Scientist: The target is a putative RNA polymerase sigma factor from Pseudonocardiaceae: MRDLVALAAGGDQDAWRELVRRYSDLVWAVARAHRLQRADAADVSQLTWVRLAENIGRLREPDRVGAWLATTARRESLRVLGERGRETVTDRWAEWVDGDETWRPEEVALRGERDDLLWRAFAGLRERCRNLLALQSFAPELTYVELSGVLGLSGSAVSKTRGRCLEALRRRLVLLGVPGEAA

The starting design is a 93-residue minibinder: SKKDKKDKKRMKILAKQLAKYLENPEKMDDKDQQIALMIAMALLRRHKRNKKINDKELIKEMIELVLKLIMFLAKNNPEFRKKFLKRLRKVIK

A model of the two together, with the target as the first chain:
């Protein structure tokens, strides 16, 4: 991601096409989540990309460009709604967040930013912790005996090691600015 | 039983084929990587259902293969990473 953003900042057209390919659906989905008409959502999408072009050389965290785009699209969508005098839309929108996930792109965008942070926290763990948590995530049916054999632990140490790994992950999330309960 | 021995032999062959397939994971497209993970997970779950297959070295090799696939896909496949992180959240709380 950092290399792609650096190339785009330098004017590389293939890098720009790849950024648009990766994030155009996200940007559009955020605008549509604010119940903008399609024409307004298209304008917000275009403006969001213009904002990136203006700011890409100054991004402090280039590997978080997806989160930056989602935040910018949300901000521009809210500005458009405010210009139309709809101050109560935010309250009603919050009531709809519990609905169908396919039509809540702002929640998807916020989850995307949290996903980037969670991935960074996970990737920064020691290898044993990454391996343990990965197996627990995709094969929770594995016994501690089976996990111990792969991880080089005694069977009795797996539970304590899991606890330490989760604590390490939560600490990394806090350092990255994610509250522990929101991880 | 003859059926149990045939199933064990098939599992070893599939596990060996998957291990060879993963020697060069960067040459696999995203569809092939996901198919390999699906096969590896199916083999692991079939072992858990069939309590008569108690080859601890085979089980360990299968788990190591599944782990390699999960880690490679989570690092290199954005759609898989979303699924991985959703599951990781459940492990956290």
């Amino acid at each position: 991601m950092r290399d792609l953003v650096a190339l785009a900042a330098g004017g590389d057209q293939d890098a720009w096409r790849e950024l648009v390919r990766r994030y155009s659906d996200l940007v559009w989905a955020v605008a549509r989540a604010h119940r903008l008409q399609r024409a307004d959502a298209a304008d917000v999408s275009q403006l969001t990309w213009v904002r990136l072009a203006e700011n890409i050389g100054r991004l402090r965290e280039p590997d978080r460009v997806g989160a930056w785009l989602a935040t910018t699209a949300r901000r521009e969508s809210l500005r458009v709604l405010g210009e139309r005098g709809r101050e109560t839309v935010t309250d009603r929108w919050a009531e709809w967040v519990d609905g169908d996930e396919t039509w809540r792109p702002e929640e998807v965008a916020l989850r995307g930013e949290r996903d980037d942070l969670l991935w960074r926290a996970f990737a920064g763990l020691r290898e044993r912790c990454r391996n343990l948590l990965a197996l627990q995530s995709f094969a929770p049916e594995l016994t501690y005996v089976e996990l111990s054999g792969v991880l080089g632990l005694s069977g009795s140490a797996v539970s304590k090691t899991r606890g330490r790994c989760l604590e390490a992950l939560r600490r990394r999330l806090v350092l990255l600015g994610v509250p522990g309960e929101a991880a | 039983s003859k059926k149990d021995k045939k199933d064990k032999k098939r599992m070893k062959i599939l596990a060996k084929q998957l291990a060879k397939y993963l020697e060069n994971p960067e040459k696999m497209d995203d569809k092939d990587q996901q198919i390999a993970l699906m096969i590896a997970m199916a083999l692991l779950r079939r072992h858990k259902r069939n309590k008569k297959i108690n080859d601890k070295e085979l089980i360990k090799e299968m788990i190591e293969l599944v782990l390699k696939l999960i880690m490679f896909l989570a690092k290199n496949n954005p759609e898989f990473r979303k699924k991985f992180l959703k599951r990781l959240r459940k492990v956290i709380k």

How does it sit?

Colleague: Binder helices 3 and 4 cover a hydrophobic target surface including Trp119, Phe122, Leu135 and Phe138, while helix 2 forms salt bridges to target Glu141 and Glu146. All structures and binding changes here are computed, not measured.

Scientist: The first design changes leucine 85 to tryptophan and valine 91 to lysine. The leucine touches target Asp115, Leu118 and Trp119, the valine Gln136 and Ser137. Would this variant lose grip?

Colleague: No, its predicted grip stays about the same, so the parent sequence stands. The tryptophan adds target Phe122, but the lysine makes little contact and the binder shifts, losing both helix 2 salt bridges. Gains and losses may cancel.

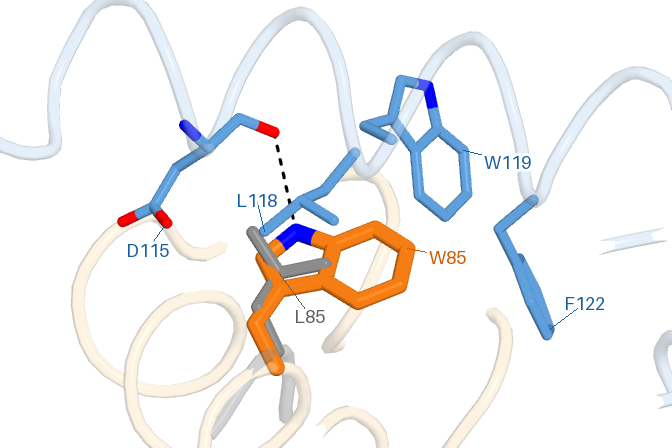
Leucine 85 (gray) to tryptophan (orange), with target Asp115, Leu118, Trp119 and Phe122 (blue). Dashes in these pictures mark polar contacts in a single prediction; the description keeps to bonds found in a majority of the models.

Scientist: Binder Leu88 rests against target Leu118, Phe122, Leu133 and Leu169. Does leucine 88 to asparagine strengthen or weaken the complex?

Colleague: It strengthens the modelled complex, and this becomes the parent sequence. The asparagine hydrogen-bonds to target Ser137, and the binder shifts to reach target Gly11, Trp16 and Arg17. That broader footprint probably outweighs the lost hydrophobic packing.

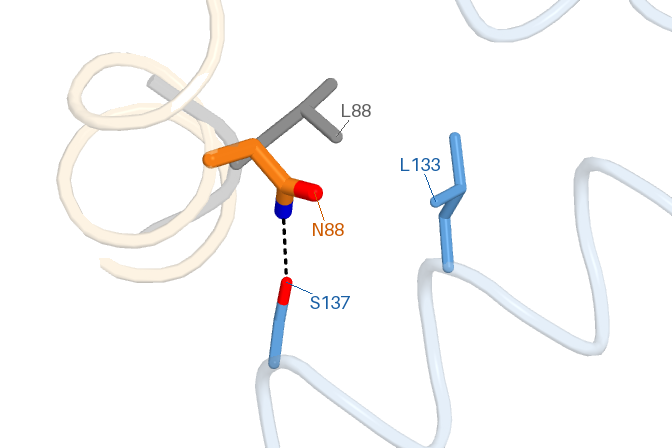
Leucine 88 to asparagine, with target Leu133 and Ser137.

Scientist: Binder Leu37 touches target Phe138, and binder Met71 touches target Phe122 and Arg130. Do leucine 37 to phenylalanine and methionine 71 to glutamate improve recognition?

Colleague: No, predicted recognition worsens sharply. The phenylalanine adds target Trp93 and Trp96 in a shifted pose, the glutamate has no stable partner, and helix 1 loses contacts. A charge may suit the methionine's site poorly, though either substitution could be responsible.

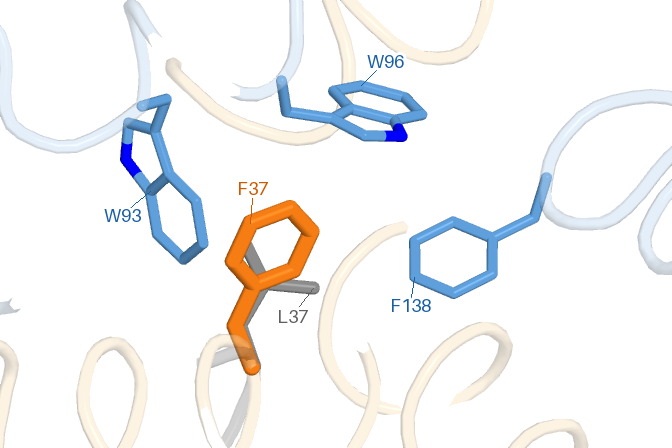
Leucine 37 to phenylalanine, with target Trp93, Trp96 and Phe138.

Scientist: Take tyrosine 21 to lysine with asparagine 88 to lysine, replacing the partners of target Gln13 and Ser137. Does that raise binding?

Colleague: It doesn't; predicted binding falls greatly. The binder cannot be placed reliably, so no contacts explain the drop or separate the two substitutions.

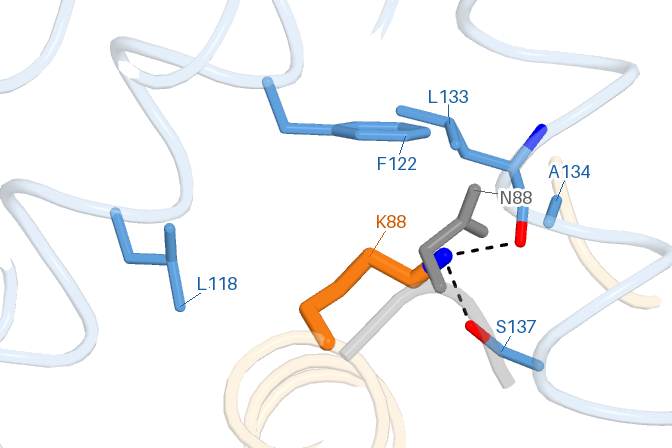
Asparagine 88 to lysine, with target Leu118, Phe122, Leu133 and Ser137.

Scientist: Binder Leu14 grazes target Ala53, and binder Leu85 still meets target Asp115, Leu118 and Trp119. Where does leucine 14 to valine with leucine 85 to phenylalanine land relative to the parent sequence?

Colleague: Far below it in the predictions, with no dependable pose. Bulk at 85 is an uncertain explanation, since the earlier design tolerates tryptophan there.

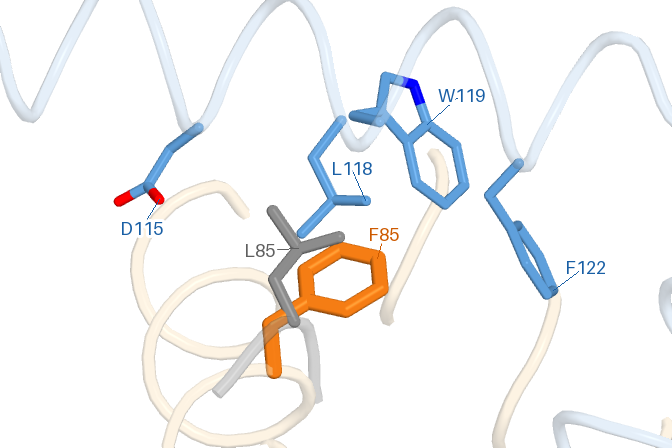
Leucine 85 to phenylalanine, overlaid on the earlier pose, with target Asp115, Leu118, Trp119 and Phe122.

Scientist: Binder Lys31 brushes target Arg17 and Arg21, while binder Arg46 hydrogen-bonds to the target's Glu54 backbone, near its Arg58. Do lysine 31 to isoleucine and arginine 46 to isoleucine weaken binding?

Colleague: No, they strengthen predicted binding, and both join the parent sequence. Binder Ile31 only grazes target Arg17, while binder Ile46, Arg10 and Arg49 lie against target Glu54. Removing positive charges near target arginines plausibly eases repulsion, but neither substitution can be credited alone.

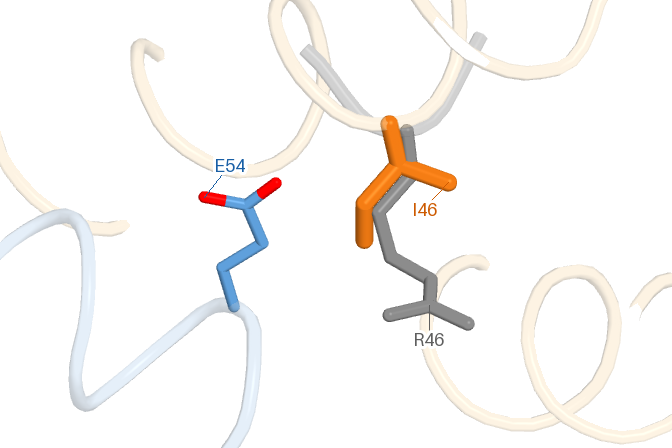
Arginine 46 to isoleucine, with target Glu54.

Scientist: Next are tyrosine 21 to phenylalanine and methionine 38 to phenylalanine. The tyrosine touches target Gln13, the methionine Trp16, Trp49, Val50 and Ala53. Would this design lose grip?

Colleague: Yes, its predicted grip loosens greatly. Position 21 keeps its partner, but position 38 trades target Trp16 and Ala53 for Gln46, and binder Asp29 loses its salt bridge. A rigid ring may fit this pocket less well than flexible methionine, although the missing tyrosine hydroxyl could also matter.

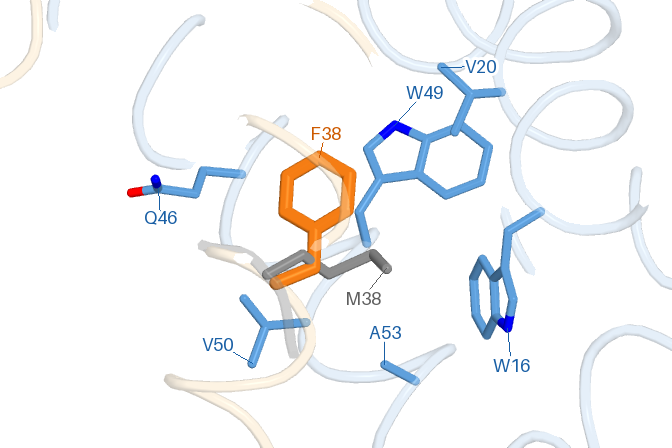
Methionine 38 to phenylalanine, with target Trp16, Gln46, Trp49, Val50 and Ala53.

Scientist: Binder Arg89 lies on target Leu118, near the target's positive Arg114. Does arginine 89 to asparagine strengthen or weaken the complex?

Colleague: Neither, by prediction. The asparagine only skims target Arg114 and Glu181, so reduced repulsion may offset lost packing. Level designs like this leave the parent sequence unchanged.

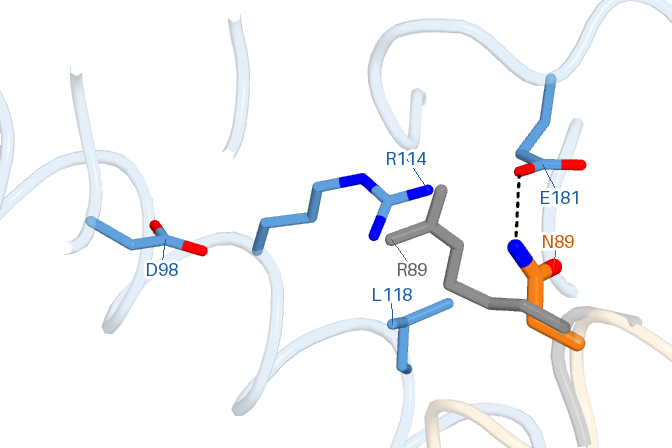
Arginine 89 to asparagine, with target Arg114, Leu118 and Glu181.

Scientist: Binder Lys48 leans on target Glu141. Does lysine 48 to tyrosine improve recognition?

Colleague: No, predicted recognition is unaffected. The tyrosine meets the same glutamate, suggesting that positive charge is dispensable here.

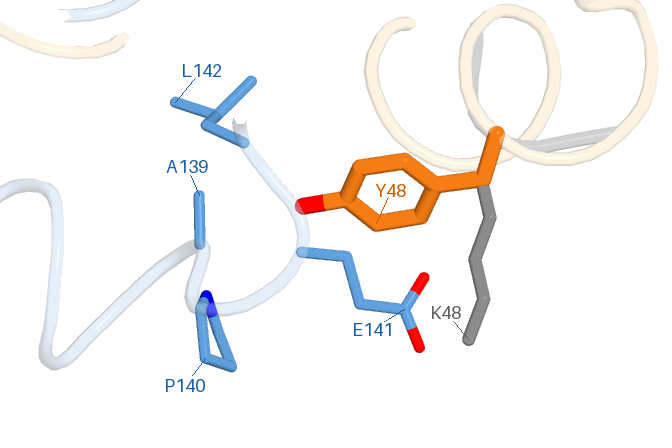
Lysine 48 to tyrosine, with target Ala139, Pro140, Glu141 and Leu142.

Scientist: Binder Arg10 hydrogen-bonds to the target's Ala9 backbone and touches its Glu54; binder Lys75 meets target Trp119. Say whether arginine 10 to phenylalanine with lysine 75 to glutamate raises binding.

Colleague: It doesn't; computed binding is flat. The phenylalanine rests on target Glu54 and Ile56, and the glutamate keeps target Trp119. New packing may compensate for the hydrogen bond.

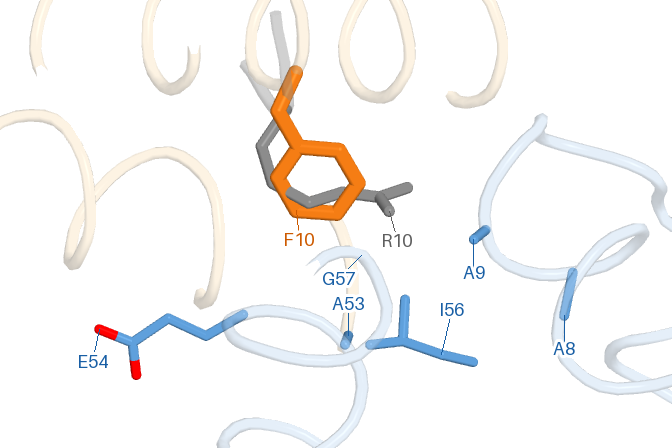
Arginine 10 to phenylalanine, with target Ala9, Glu54 and Ile56.

Scientist: Binder Ile63 nestles among target Leu135, Leu142, Glu146 and Val150. Where does isoleucine 63 to tryptophan land against the parent sequence?

Colleague: Below it, as modelled. The ring gains target Ala139 but loses Glu146, and binder Leu44, His47 and Ile59 lose packing nearby. Its bulk probably disturbs a close fit.

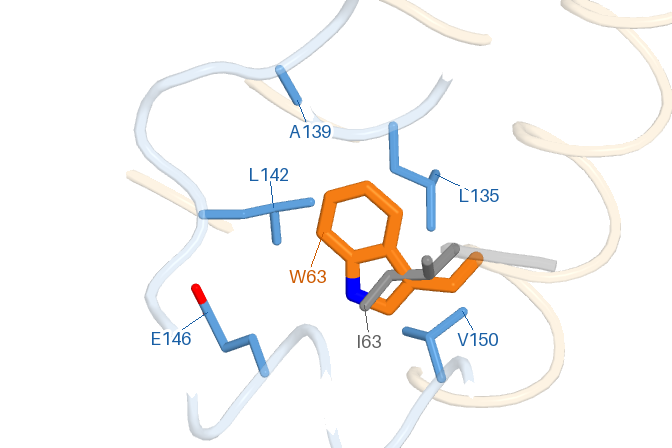
Isoleucine 63 to tryptophan, with target Leu135, Ala139, Leu142, Glu146 and Val150.

Scientist: Binder Asp29 forms a salt bridge with target Arg17, and binder His47 hydrogen-bonds to target Glu146. Do aspartate 29 to glutamine and histidine 47 to arginine weaken binding?

Colleague: Yes, predicted binding drops steeply. Neither new residue holds a stable contact, the pose moves, and binder Asp7 loses its salt bridge to target Arg58. One or both original polar contacts probably help position the binder.

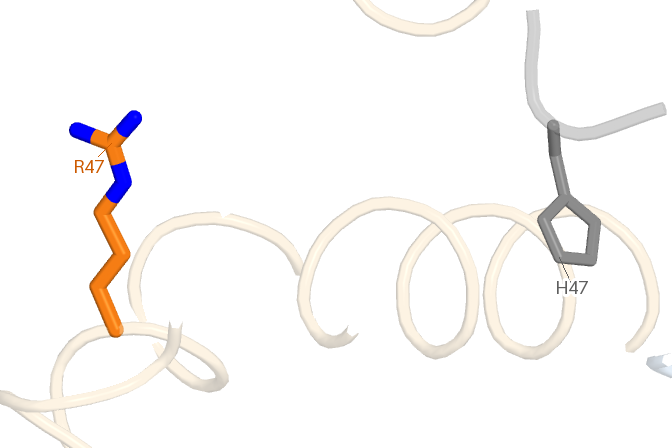
Histidine 47 to arginine, with the old binder overlaid on the new pose and no target residue close enough to draw.

Scientist: Binder Arg45 touches target Leu47 and forms a salt bridge with target Glu54, near Arg51. With arginine 45 to lysine, would the design lose grip?

Colleague: No, its expected grip stays about the same. The lysine lies against target Val50 and Glu54, still near Arg51, so that salt bridge appears replaceable.

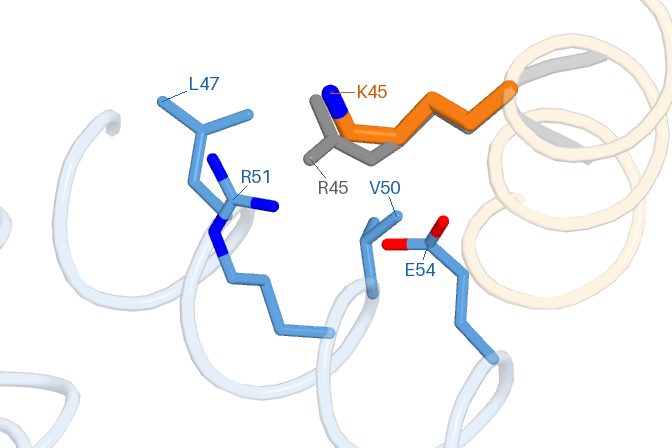
Arginine 45 to lysine, with target Leu47, Val50, Arg51 and Glu54.

Scientist: Back to binder Arg10, beside target Ala9 and Glu54. Does arginine 10 to serine strengthen or weaken the complex?

Colleague: It does neither in the model. Serine makes no lasting target contact, which suggests this side chain contributes little.

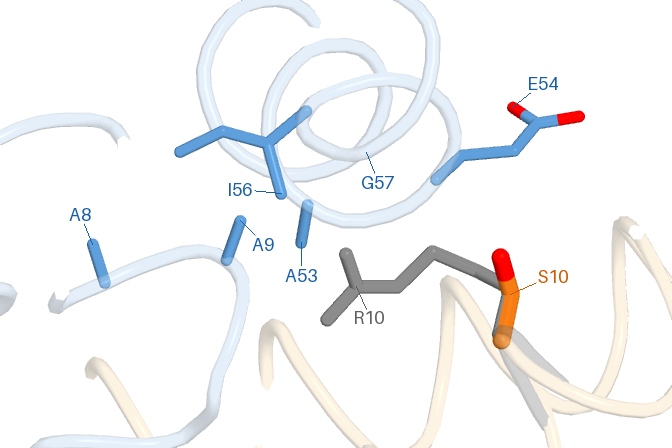
Arginine 10 to serine, with target Ala9, Ala53 and Glu54.

Scientist: Binder Ala42 touches target Ala53 and Glu54, and binder Arg49 pairs with that glutamate near target Arg58. Do alanine 42 to serine and arginine 49 to glutamine improve recognition?

Colleague: No, modelled recognition is unchanged. Serine adds a hydrogen bond to the target's Val50 backbone, while glutamine scarcely reaches the glutamate. The new bond and reduced repulsion may balance the lost salt bridge.

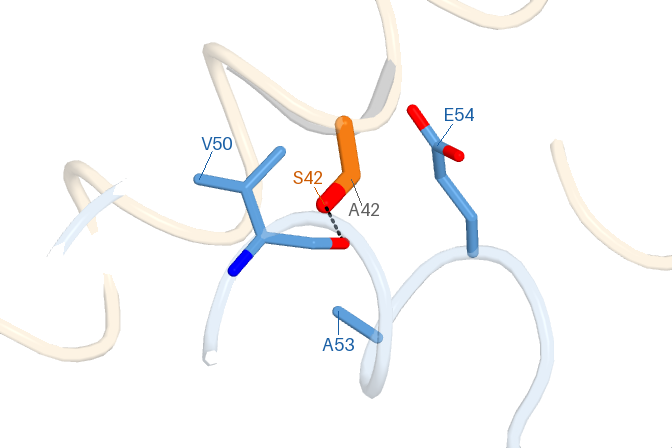
Alanine 42 to serine, with target Val50, Ala53 and Glu54.

Scientist: Say whether arginine 10 to tyrosine, again replacing the partner of target Ala9 and Glu54, raises binding.

Colleague: It doesn't; predicted binding is flat. The tyrosine hydrogen-bonds to the target's Ala53 backbone instead. With phenylalanine and serine also tolerated, this position looks permissive.

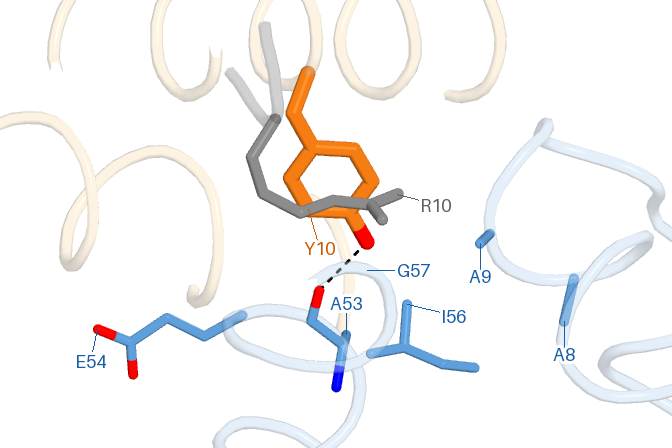
Arginine 10 to tyrosine, with target Ala9, Ala53 and Glu54.

Scientist: Binder Ile31 grazes target Arg17, and binder Val91 rests on target Ser137. Where does isoleucine 31 to glutamate with valine 91 to isoleucine land?

Colleague: Far below the parent sequence, by prediction. The binder shifts, its glutamate forming salt bridges with target Arg74 and Arg75 and its new isoleucine meeting target Gln136 and Leu166. Helix 1 loses contacts with target Ala9 and Arg58. The charge may draw the binder into a poorer pose, though its effect isn't isolated.

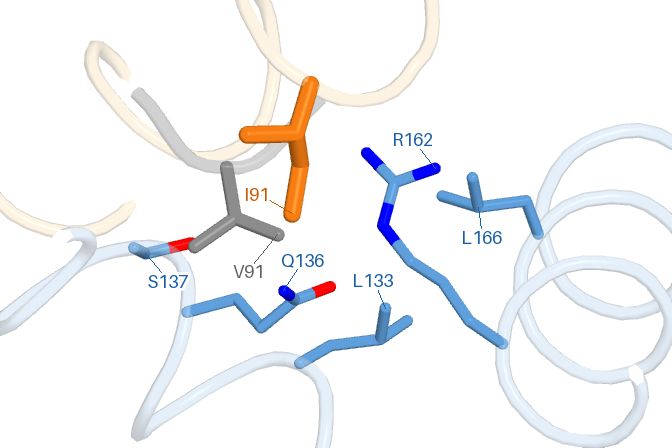
Valine 91 to isoleucine, with target Gln136, Ser137 and Leu166.

Scientist: Binder Phe80 touches target Phe138. Does phenylalanine 80 to valine weaken binding?

Colleague: No, predicted binding looks unaffected. Valine loses the contact, but other binder residues surround that ring and probably suffice.

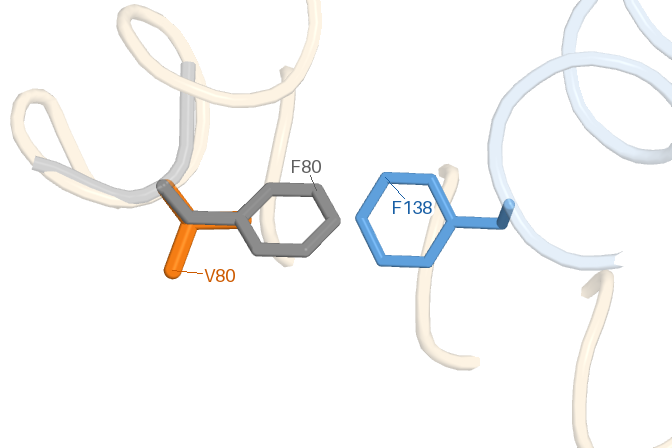
Phenylalanine 80 to valine, with target Phe138.

Scientist: Which design is best overall?

Colleague: The one carrying leucine 88 to asparagine, lysine 31 to isoleucine and arginine 46 to isoleucine. It ranks far above the start, with a confidently predicted interface: SKKDKKDKKRMKILAKQLAKYLENPEKMDDIDQQIALMIAMALLRIHKRNKKINDKELIKEMIELVLKLIMFLAKNNPEFRKKFLKRNRKVIK

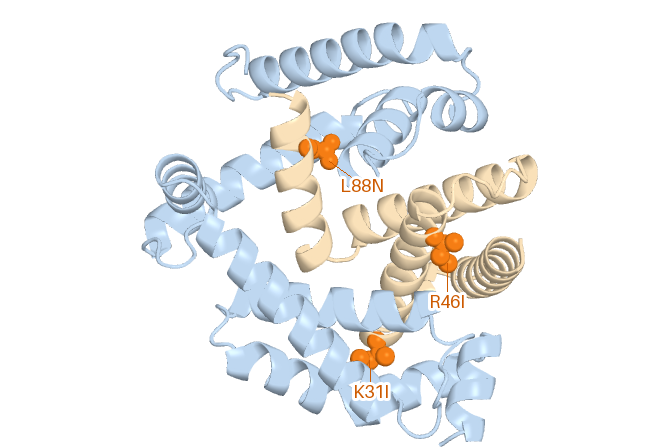
The final complex, with the target pale blue, the binder pale orange and side chains differing from the start as orange spheres.

Scientist: What does this target want from a binder?

Colleague: The predictions favor covering two hydrophobic surfaces. Binder Ile63, Leu67, Ile70, Met71, Phe84 and Leu85 supply nonpolar packing around target Trp119, Phe122, Leu135 and Phe138, while binder Ile35 and Met38 cover the patch around target Trp16.

They also favor asparagine at 88, facing target Ser137, and isoleucines at 31 and 46, taken together, over positive charges near target arginines. Binder Asp29 and His47 seem worth keeping as polar partners for target Arg17 and Glu146. Binder positions 10, 45, 48, 80 and 89 tolerate the substitutions tried.

The clearest thing to avoid is tryptophan's bulk at 63. Rings at 37 or 38, glutamate at 31 or 71 and lysine at 21 or 88 are also suspect, though only from paired substitutions. A new contact can accompany a worse prediction, so judge each substitution by the whole interface.